Mutations in a minibinder against the Tk-subtilisin propeptide

The target is the propeptide of Tk-subtilisin from Thermococcus kodakarensis.

Target sequence: GEQNTIRVIVSVDKAKFNPHEVLGIGGHIVYQFKLIPAVVVDVPANAVGKLKKMPGVEKVEFDHQAVLP

Starting design, 83 residues, the first reference: QLLLRAFAANPKTAVLMIADQPDEDSPEGRERLKANIRGVIRAIGVEDFKRLLSEVFAEHPEFTEERRARRRALVEEADRELQ

Predicted complex (target, then binder):
């Protein structure tokens, strides 16, 4: 079930973006940035397309666990 | 503190959250922020921390020059405390 959740940094237009809509696609807000127009969300991997289409969402950036040398 | 340690698997997110932290001006907030910085340094090393910090500053001009300088200074302070 929950293994399909991914964590992303979402750049937003604060005039259009409603953080509560993230719940509607099965995700949740992990952190709302104070100084930059962005949020960290956990969403189901199959909901990333819906997240990208959400009003006010300008960029979705994946911050994966890096396999570092 | 524990939240930032949980983000060690997401190092850029953790560094960005540190850049965004609101409590650096109080003694208690400053110490909490420094403790969080130490935790991330322990997880990824100071060189990767500094690289990511420079990256997020370049990507987000909303972080003022004053804030950037204070964060860099606090990182140096936290790194010295780990040595």
């Amino acid at each position: 079930g929950e293994q399909n959740t991914i964590r992303v940094i979402v750049s937003v237009d604060k005039a259009k973006f409603n953080p509560h809509e993230v719940l509607g696609i099965g995700g949740h807000i992990v952190y709302q940035f104070k100084l930059i127009p962005a949020v960290v969300v956990d969403v189901p991997a199959n909901a990333v397309g819906k997240l990208k289409k959400m009003p006010g969402v300008e960029k979705v950036e994946f911050d994966h666990q890096a396999v570092l040398p | 503190q524990l939240l930032l340690r949980a983000f060690a698997a997401n190092p850029k997110t953790a560094v960005l959250m540190i850049a965004d932290q609101p409590d650096e001006d109080s003694p208690e907030g400053r110490e909490r922020l420094k403790a969080n910085i130490r935790g991330v340094i322990r997880a990824i090393g100071v060189e990767d921390f500094k690289r990511l910090l420079s990256e997020v500053f370049a990507e987000h001009p909303e972080f003022t020059e004053e804030r950037r300088a204070r964060r860099r200074a606090l990182v140096e302070e936290a790194d010295r405390e780990l040595q």

All structures and outcomes described here are computed predictions of the interface, not laboratory measurements.

The first design carries serine in place of Ala9, leucine in place of Met17, glutamate in place of Asp20 and proline in place of Asp48. The binder is now predicted to bind far less readily. It takes a different pose, in which Ser9 loses the contact with target Gln65 and Leu17 leaves target Tyr31 for Ile9 and Ile36. Glu20 keeps the aspartate's hydrogen bonds, and position 48 stays off the interface. No single mutation can be blamed, and none is kept.

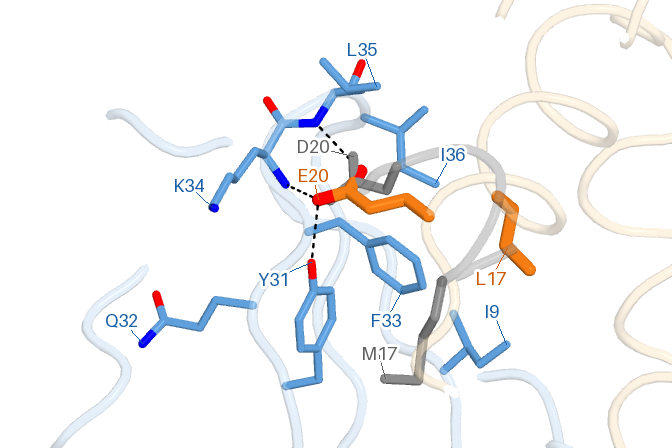
Glutamate in place of Asp20 and leucine in place of Met17 near target Tyr31 and Phe33 to Ile36, with old side chains gray, new ones orange and target residues blue. Throughout, dashed lines are the polar contacts of just the one model drawn; the text counts only contacts that most of the models share.

The variant with aspartate in place of Leu3 and alanine in place of Pro11 may well bind far less tightly than the reference. Position 3 makes no steady contact either way. Pro11, at the start of the first helix, grazes target Asp63 and His64, whereas alanine grazes Val67. The pose shifts, and binder Lys12 loses its salt bridge to target Glu61, perhaps because the rigid proline helps position this helix.

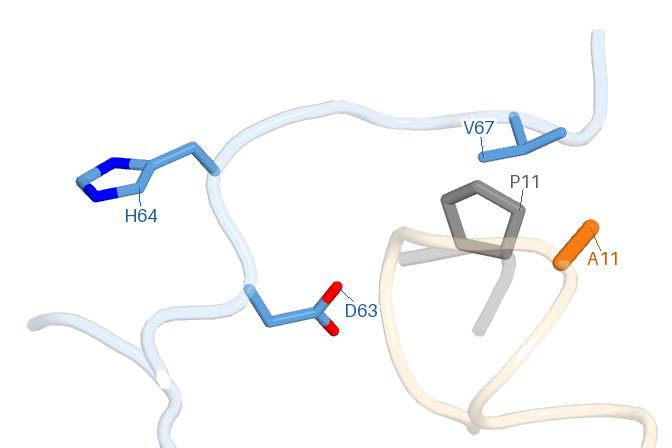
Alanine in place of Pro11, with target Asp63, His64 and Val67.

It would seem that proline in place of Phe7, arginine in place of Leu16, tyrosine in place of Asp20 and tyrosine in place of Arg67 leave predicted affinity much lower. No reliable pose emerges. In the reference, Leu16 lies against target Ile9, Phe33 and Ile36, a hydrophobic patch that would poorly accommodate a charge. Asp20 hydrogen-bonds to the backbone of target Lys34 and Leu35, which a bulky ring would struggle to do. Phe7 and Arg67 also touch the target, so any of the four could contribute.

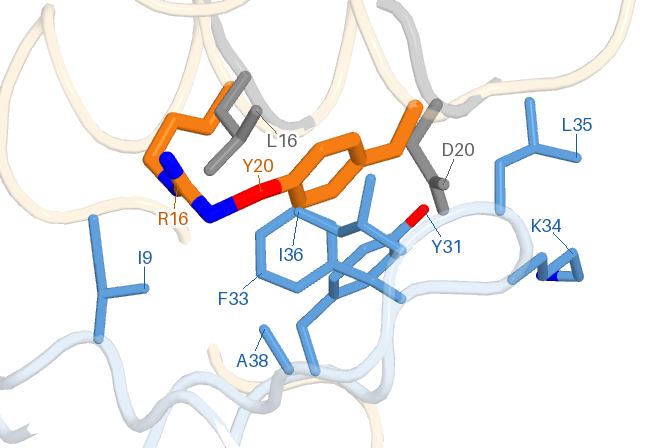
Tyrosine in place of Asp20 and arginine in place of Leu16, laid onto the earlier pose near target Ile9, Phe33, Lys34 and Leu35.

When aspartate in place of Leu3 and valine in place of Pro22 are modeled, the complex is stabilized. Asp3 again has no steady contact. In the loop after the first helix, Pro22 touches only target Lys34, while valine also reaches Leu35, a plausible hydrophobic gain. Because Asp3 is tolerated here, suspicion for the second design falls on Ala11. Both mutations enter the reference.

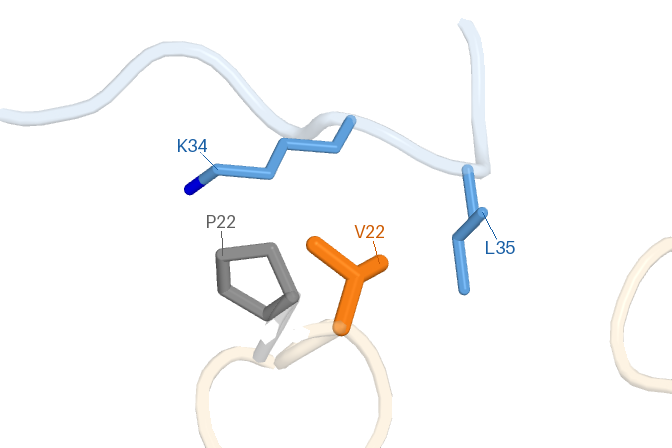
Valine in place of Pro22, with target Lys34 and Leu35.

If serine in place of Ala35, leucine in place of Gly39, glutamate in place of Asp48 and tyrosine in place of His60 are tested together, the design should come out ahead of the reference. Tyr60 keeps the histidine's packing on target Ile36 and adds a hydrogen bond to Ser11. Glu48 only brushes target His64, and Ser35 and Leu39 make no steady contact. Elsewhere, binder Asn10 gains a hydrogen bond to target Arg7 and binder Glu59 a salt bridge to target Lys59, although Asp20 loses its bond to target Tyr31. The credit cannot be divided, and all four mutations are carried forward.

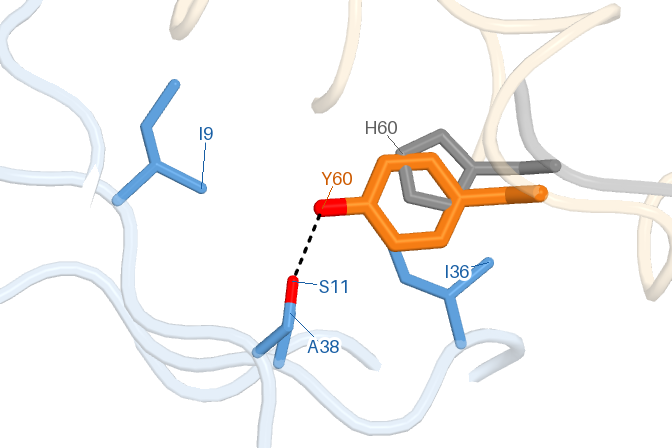
Tyrosine in place of His60, with target Ile9, Ser11, Ile36 and Ala38.

Here valine in place of Ala8, aspartate in place of Asn10, tyrosine in place of Pro11 and isoleucine in place of Met17 are examined. Predicted binding is greatly diminished. Asp10 gives up the hydrogen bond to target Arg7 and sits near Asp63, where like charges probably repel. Tyr11 leaves target His64 for Ala66 and Leu68, and the salt bridge from binder Lys12 disappears. Ile17 keeps the methionine's partners, while Val8 has none.

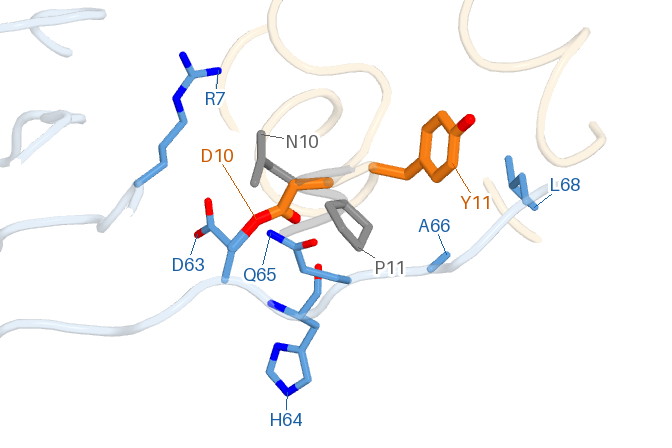
Aspartate in place of Asn10 and tyrosine in place of Pro11, with target Arg7, Asp63, His64, Ala66 and Leu68.

Given alanine in place of Pro11 and isoleucine in place of Val56, the binder is expected to bind much less readily. The proline's packing on target His64 vanishes, and neighboring Asn10 lets go of target Arg7. Position 56 has no steady contact in either form, making Ala11 the likelier cause.

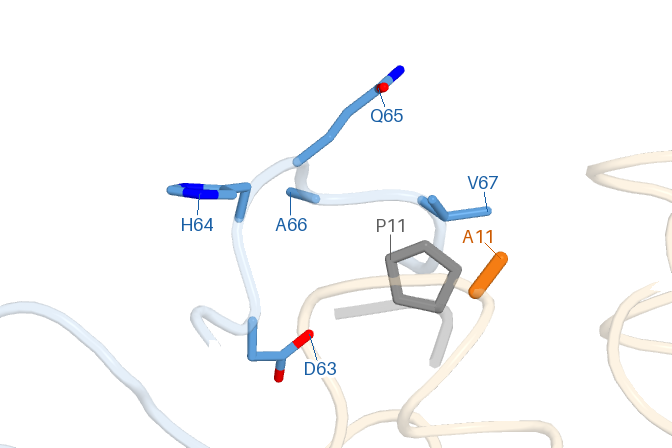
Alanine in place of Pro11, with target Asp63 to Val67.

The design with glutamate in place of Arg5 and alanine in place of Pro11 may well bind far less tightly than the reference. Neither new residue holds the target. Contacts with target His64 and Arg7 are again lost, as is the packing of binder Thr13 on target Val40. Similar losses with different companion mutations strengthen the case for the proline.

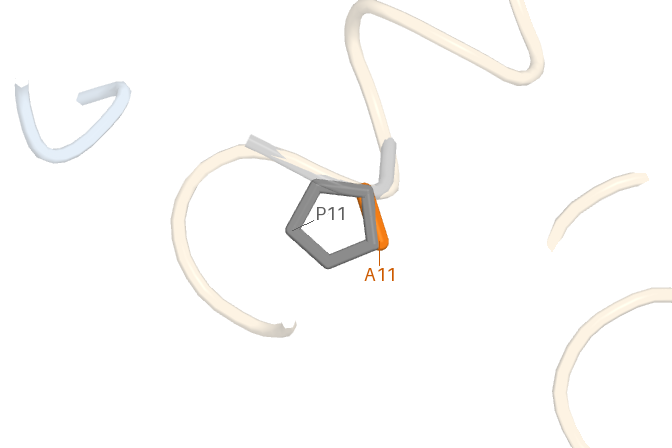
Alanine in place of Pro11, with the old binder laid onto the new pose and no target residue near enough to draw.

Valine in place of Pro11, together with serine in place of Thr13, would seem to leave computed affinity much lower. Val11 forms a backbone hydrogen bond with target His64 and touches Ala66, but presumably cannot supply the proline's rigidity. Ser13 retains the hydrogen bonds to target Asp63 but, lacking the threonine's methyl group, no longer rests on Val40. Either change could matter.

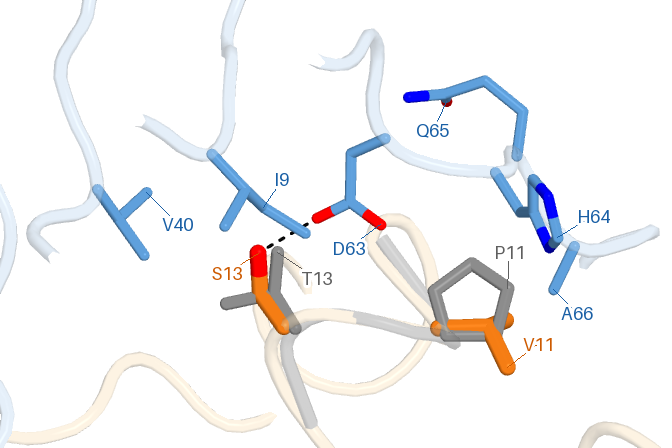
Serine in place of Thr13 and valine in place of Pro11, with target Val40, Asp63, His64 and Ala66.

When aspartate in place of Glu47 and proline in place of Glu65 are modeled, the complex is essentially unaffected. These positions, in the third and fourth helices, make no steady contact before or after, which may explain their tolerance. The reference is retained.

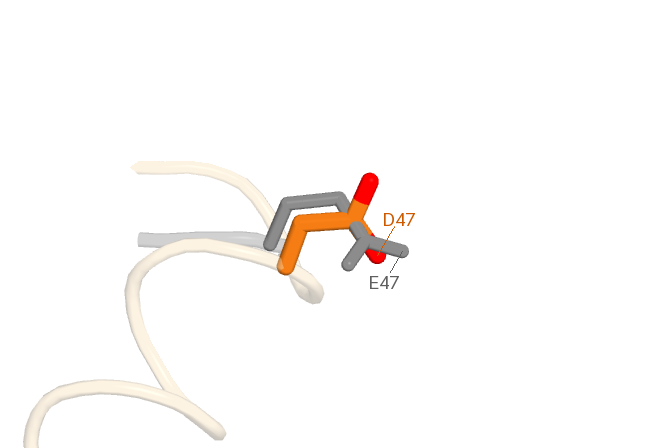
Aspartate in place of Glu47, with no target residue close enough to show.

A design with phenylalanine in place of Leu16 and arginine in place of Glu59 should come out behind the reference. Phe16 meets the same target residues, Ile9 and Phe33. Arg59 trades the salt bridge to target Lys59 for one to Glu61, removing a like-charge approach. Binder Val22 slips off target Lys34, but the contacts do not clearly explain the decline.

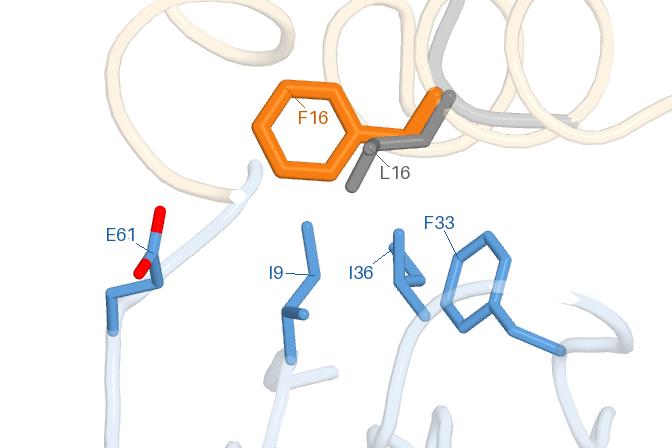
Phenylalanine in place of Leu16, with target Ile9, Phe33, Ile36 and Glu61.

Histidine in place of Phe7 and phenylalanine in place of Tyr60 are examined next. Modeled binding is sharply diminished. Phe7 lies across target Arg7 and Val30, whereas the smaller, more polar histidine moves to Tyr31, and binder Asn10 also loses target Arg7. Phe60 still covers target Ile36 but has no hydroxyl for Ser11. This design cannot separate the two effects.

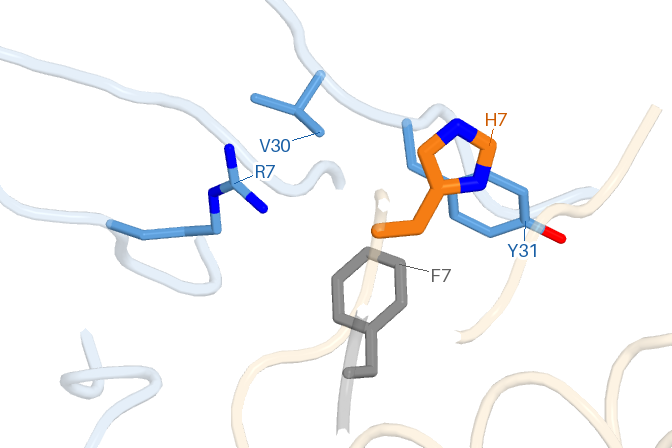
Histidine in place of Phe7, with the old binder laid onto the new pose beside target Arg7, Val30 and Tyr31.

With phenylalanine in place of Met17 and alanine in place of Glu59, the binder is predicted to bind far less readily. Methionine spans target Tyr31 and Phe33, while the stiffer ring reaches only Tyr31. Ala59 forfeits the salt bridge to target Lys59. Both losses plausibly contribute.

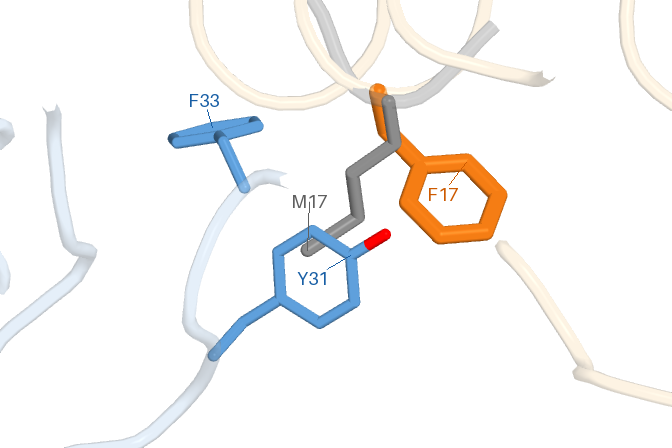
Phenylalanine in place of Met17, with target Tyr31 and Phe33.

The variant combining serine in place of Ala9, serine in place of Gln21, tyrosine in place of Phe63 and glutamate in place of Arg67 may well bind much less tightly than the reference. It has no dependable pose to inspect. In the reference, Ala9 packs against target Gln65 and shares a backbone hydrogen bond with it, Phe63 and Arg67 lean on target Leu35, and Gln21 is free. Greater polarity at position 9 or 63 may be unwelcome, but the cause is unresolved.

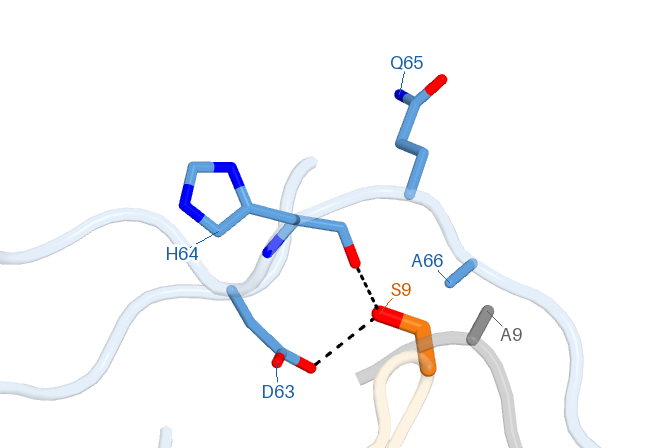
Serine in place of Ala9, with target Asp63 to Ala66.

It would seem that glutamine in place of Ala9 and aspartate in place of Tyr60 leave predicted affinity lower. Gln9 only skims target Gln65 and loses the backbone hydrogen bond. Asp60 drops the bond to target Ser11 and puts a charge beside hydrophobic Ile36. The salt bridge from binder Glu59 also breaks.

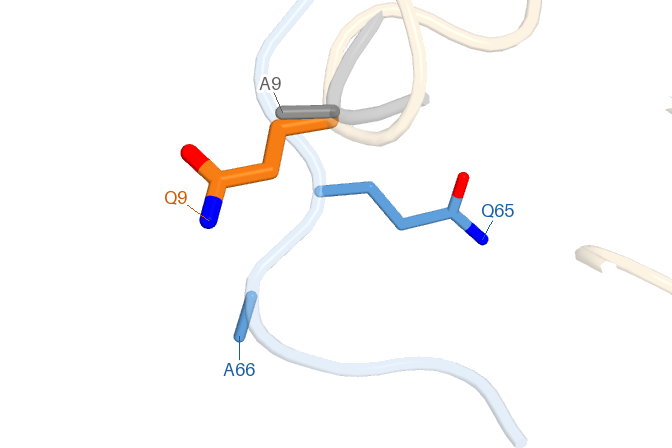
Glutamine in place of Ala9, with target Gln65 and Ala66.

When phenylalanine in place of Tyr60 and leucine in place of Phe63 are modeled, the complex is about as stable as before. Phe60 loses target Ser11 but packs on Ile36 and Pro37, while Leu63 keeps Ile36 and releases Leu35. The tyrosine hydroxyl thus appears dispensable, which points to His7 as the likelier problem in the earlier design containing Phe60. Neither mutation is adopted.

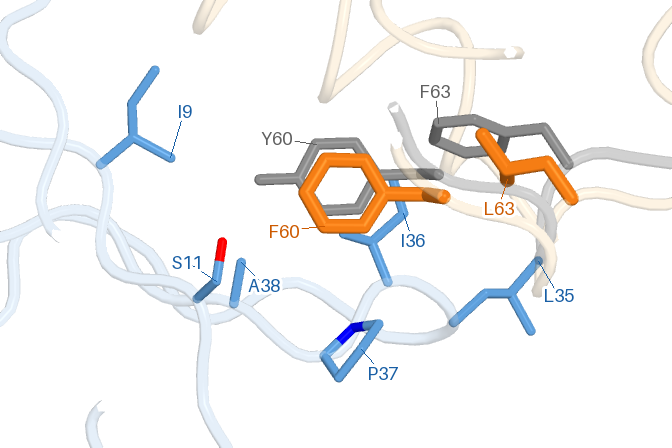
Phenylalanine in place of Tyr60 and leucine in place of Phe63, with target Ser11, Leu35, Ile36 and Pro37.

The best design overall is the fifth, which carries Asp3, Val22, Ser35, Leu39, Glu48 and Tyr60. It has a confidently modeled interface and is predicted to bind better than the starting design.

Final sequence: QLDLRAFAANPKTAVLMIADQVDEDSPEGRERLKSNIRLVIRAIGVEEFKRLLSEVFAEYPEFTEERRARRRALVEEADRELQ

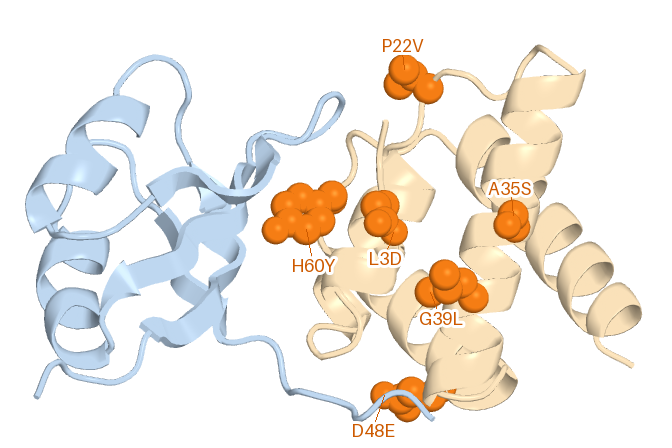
The final complex, with the target pale blue, the binder pale orange and the side chains that differ from the start as orange spheres.

Since the mutations come in groups, the preferences of individual positions are inferences. The predictions favor hydrophobic cover for target Ile9, Tyr31, Phe33, Leu35 and Ile36, provided by binder Leu16, Met17 and Val22, an uncharged ring at position 60, and phenylalanine or leucine at 63. Around the start of the first helix, they favor Phe7 against target Arg7 and Val30, a small Ala9 against Gln65, a neutral Asn10 near Asp63, and especially Pro11, which is absent only from designs that fare far worse. The favored polar anchors are binder Lys12 to target Glu61, Thr13 to Asp63, Asp20 to the backbone of Lys34 and Leu35, and Glu59 to Lys59. The predictions disfavor new charges against the hydrophobic patch, an acid beside target Asp63, larger rings at binder positions 16 and 17, and polar replacements for binder Phe7 or Ala9.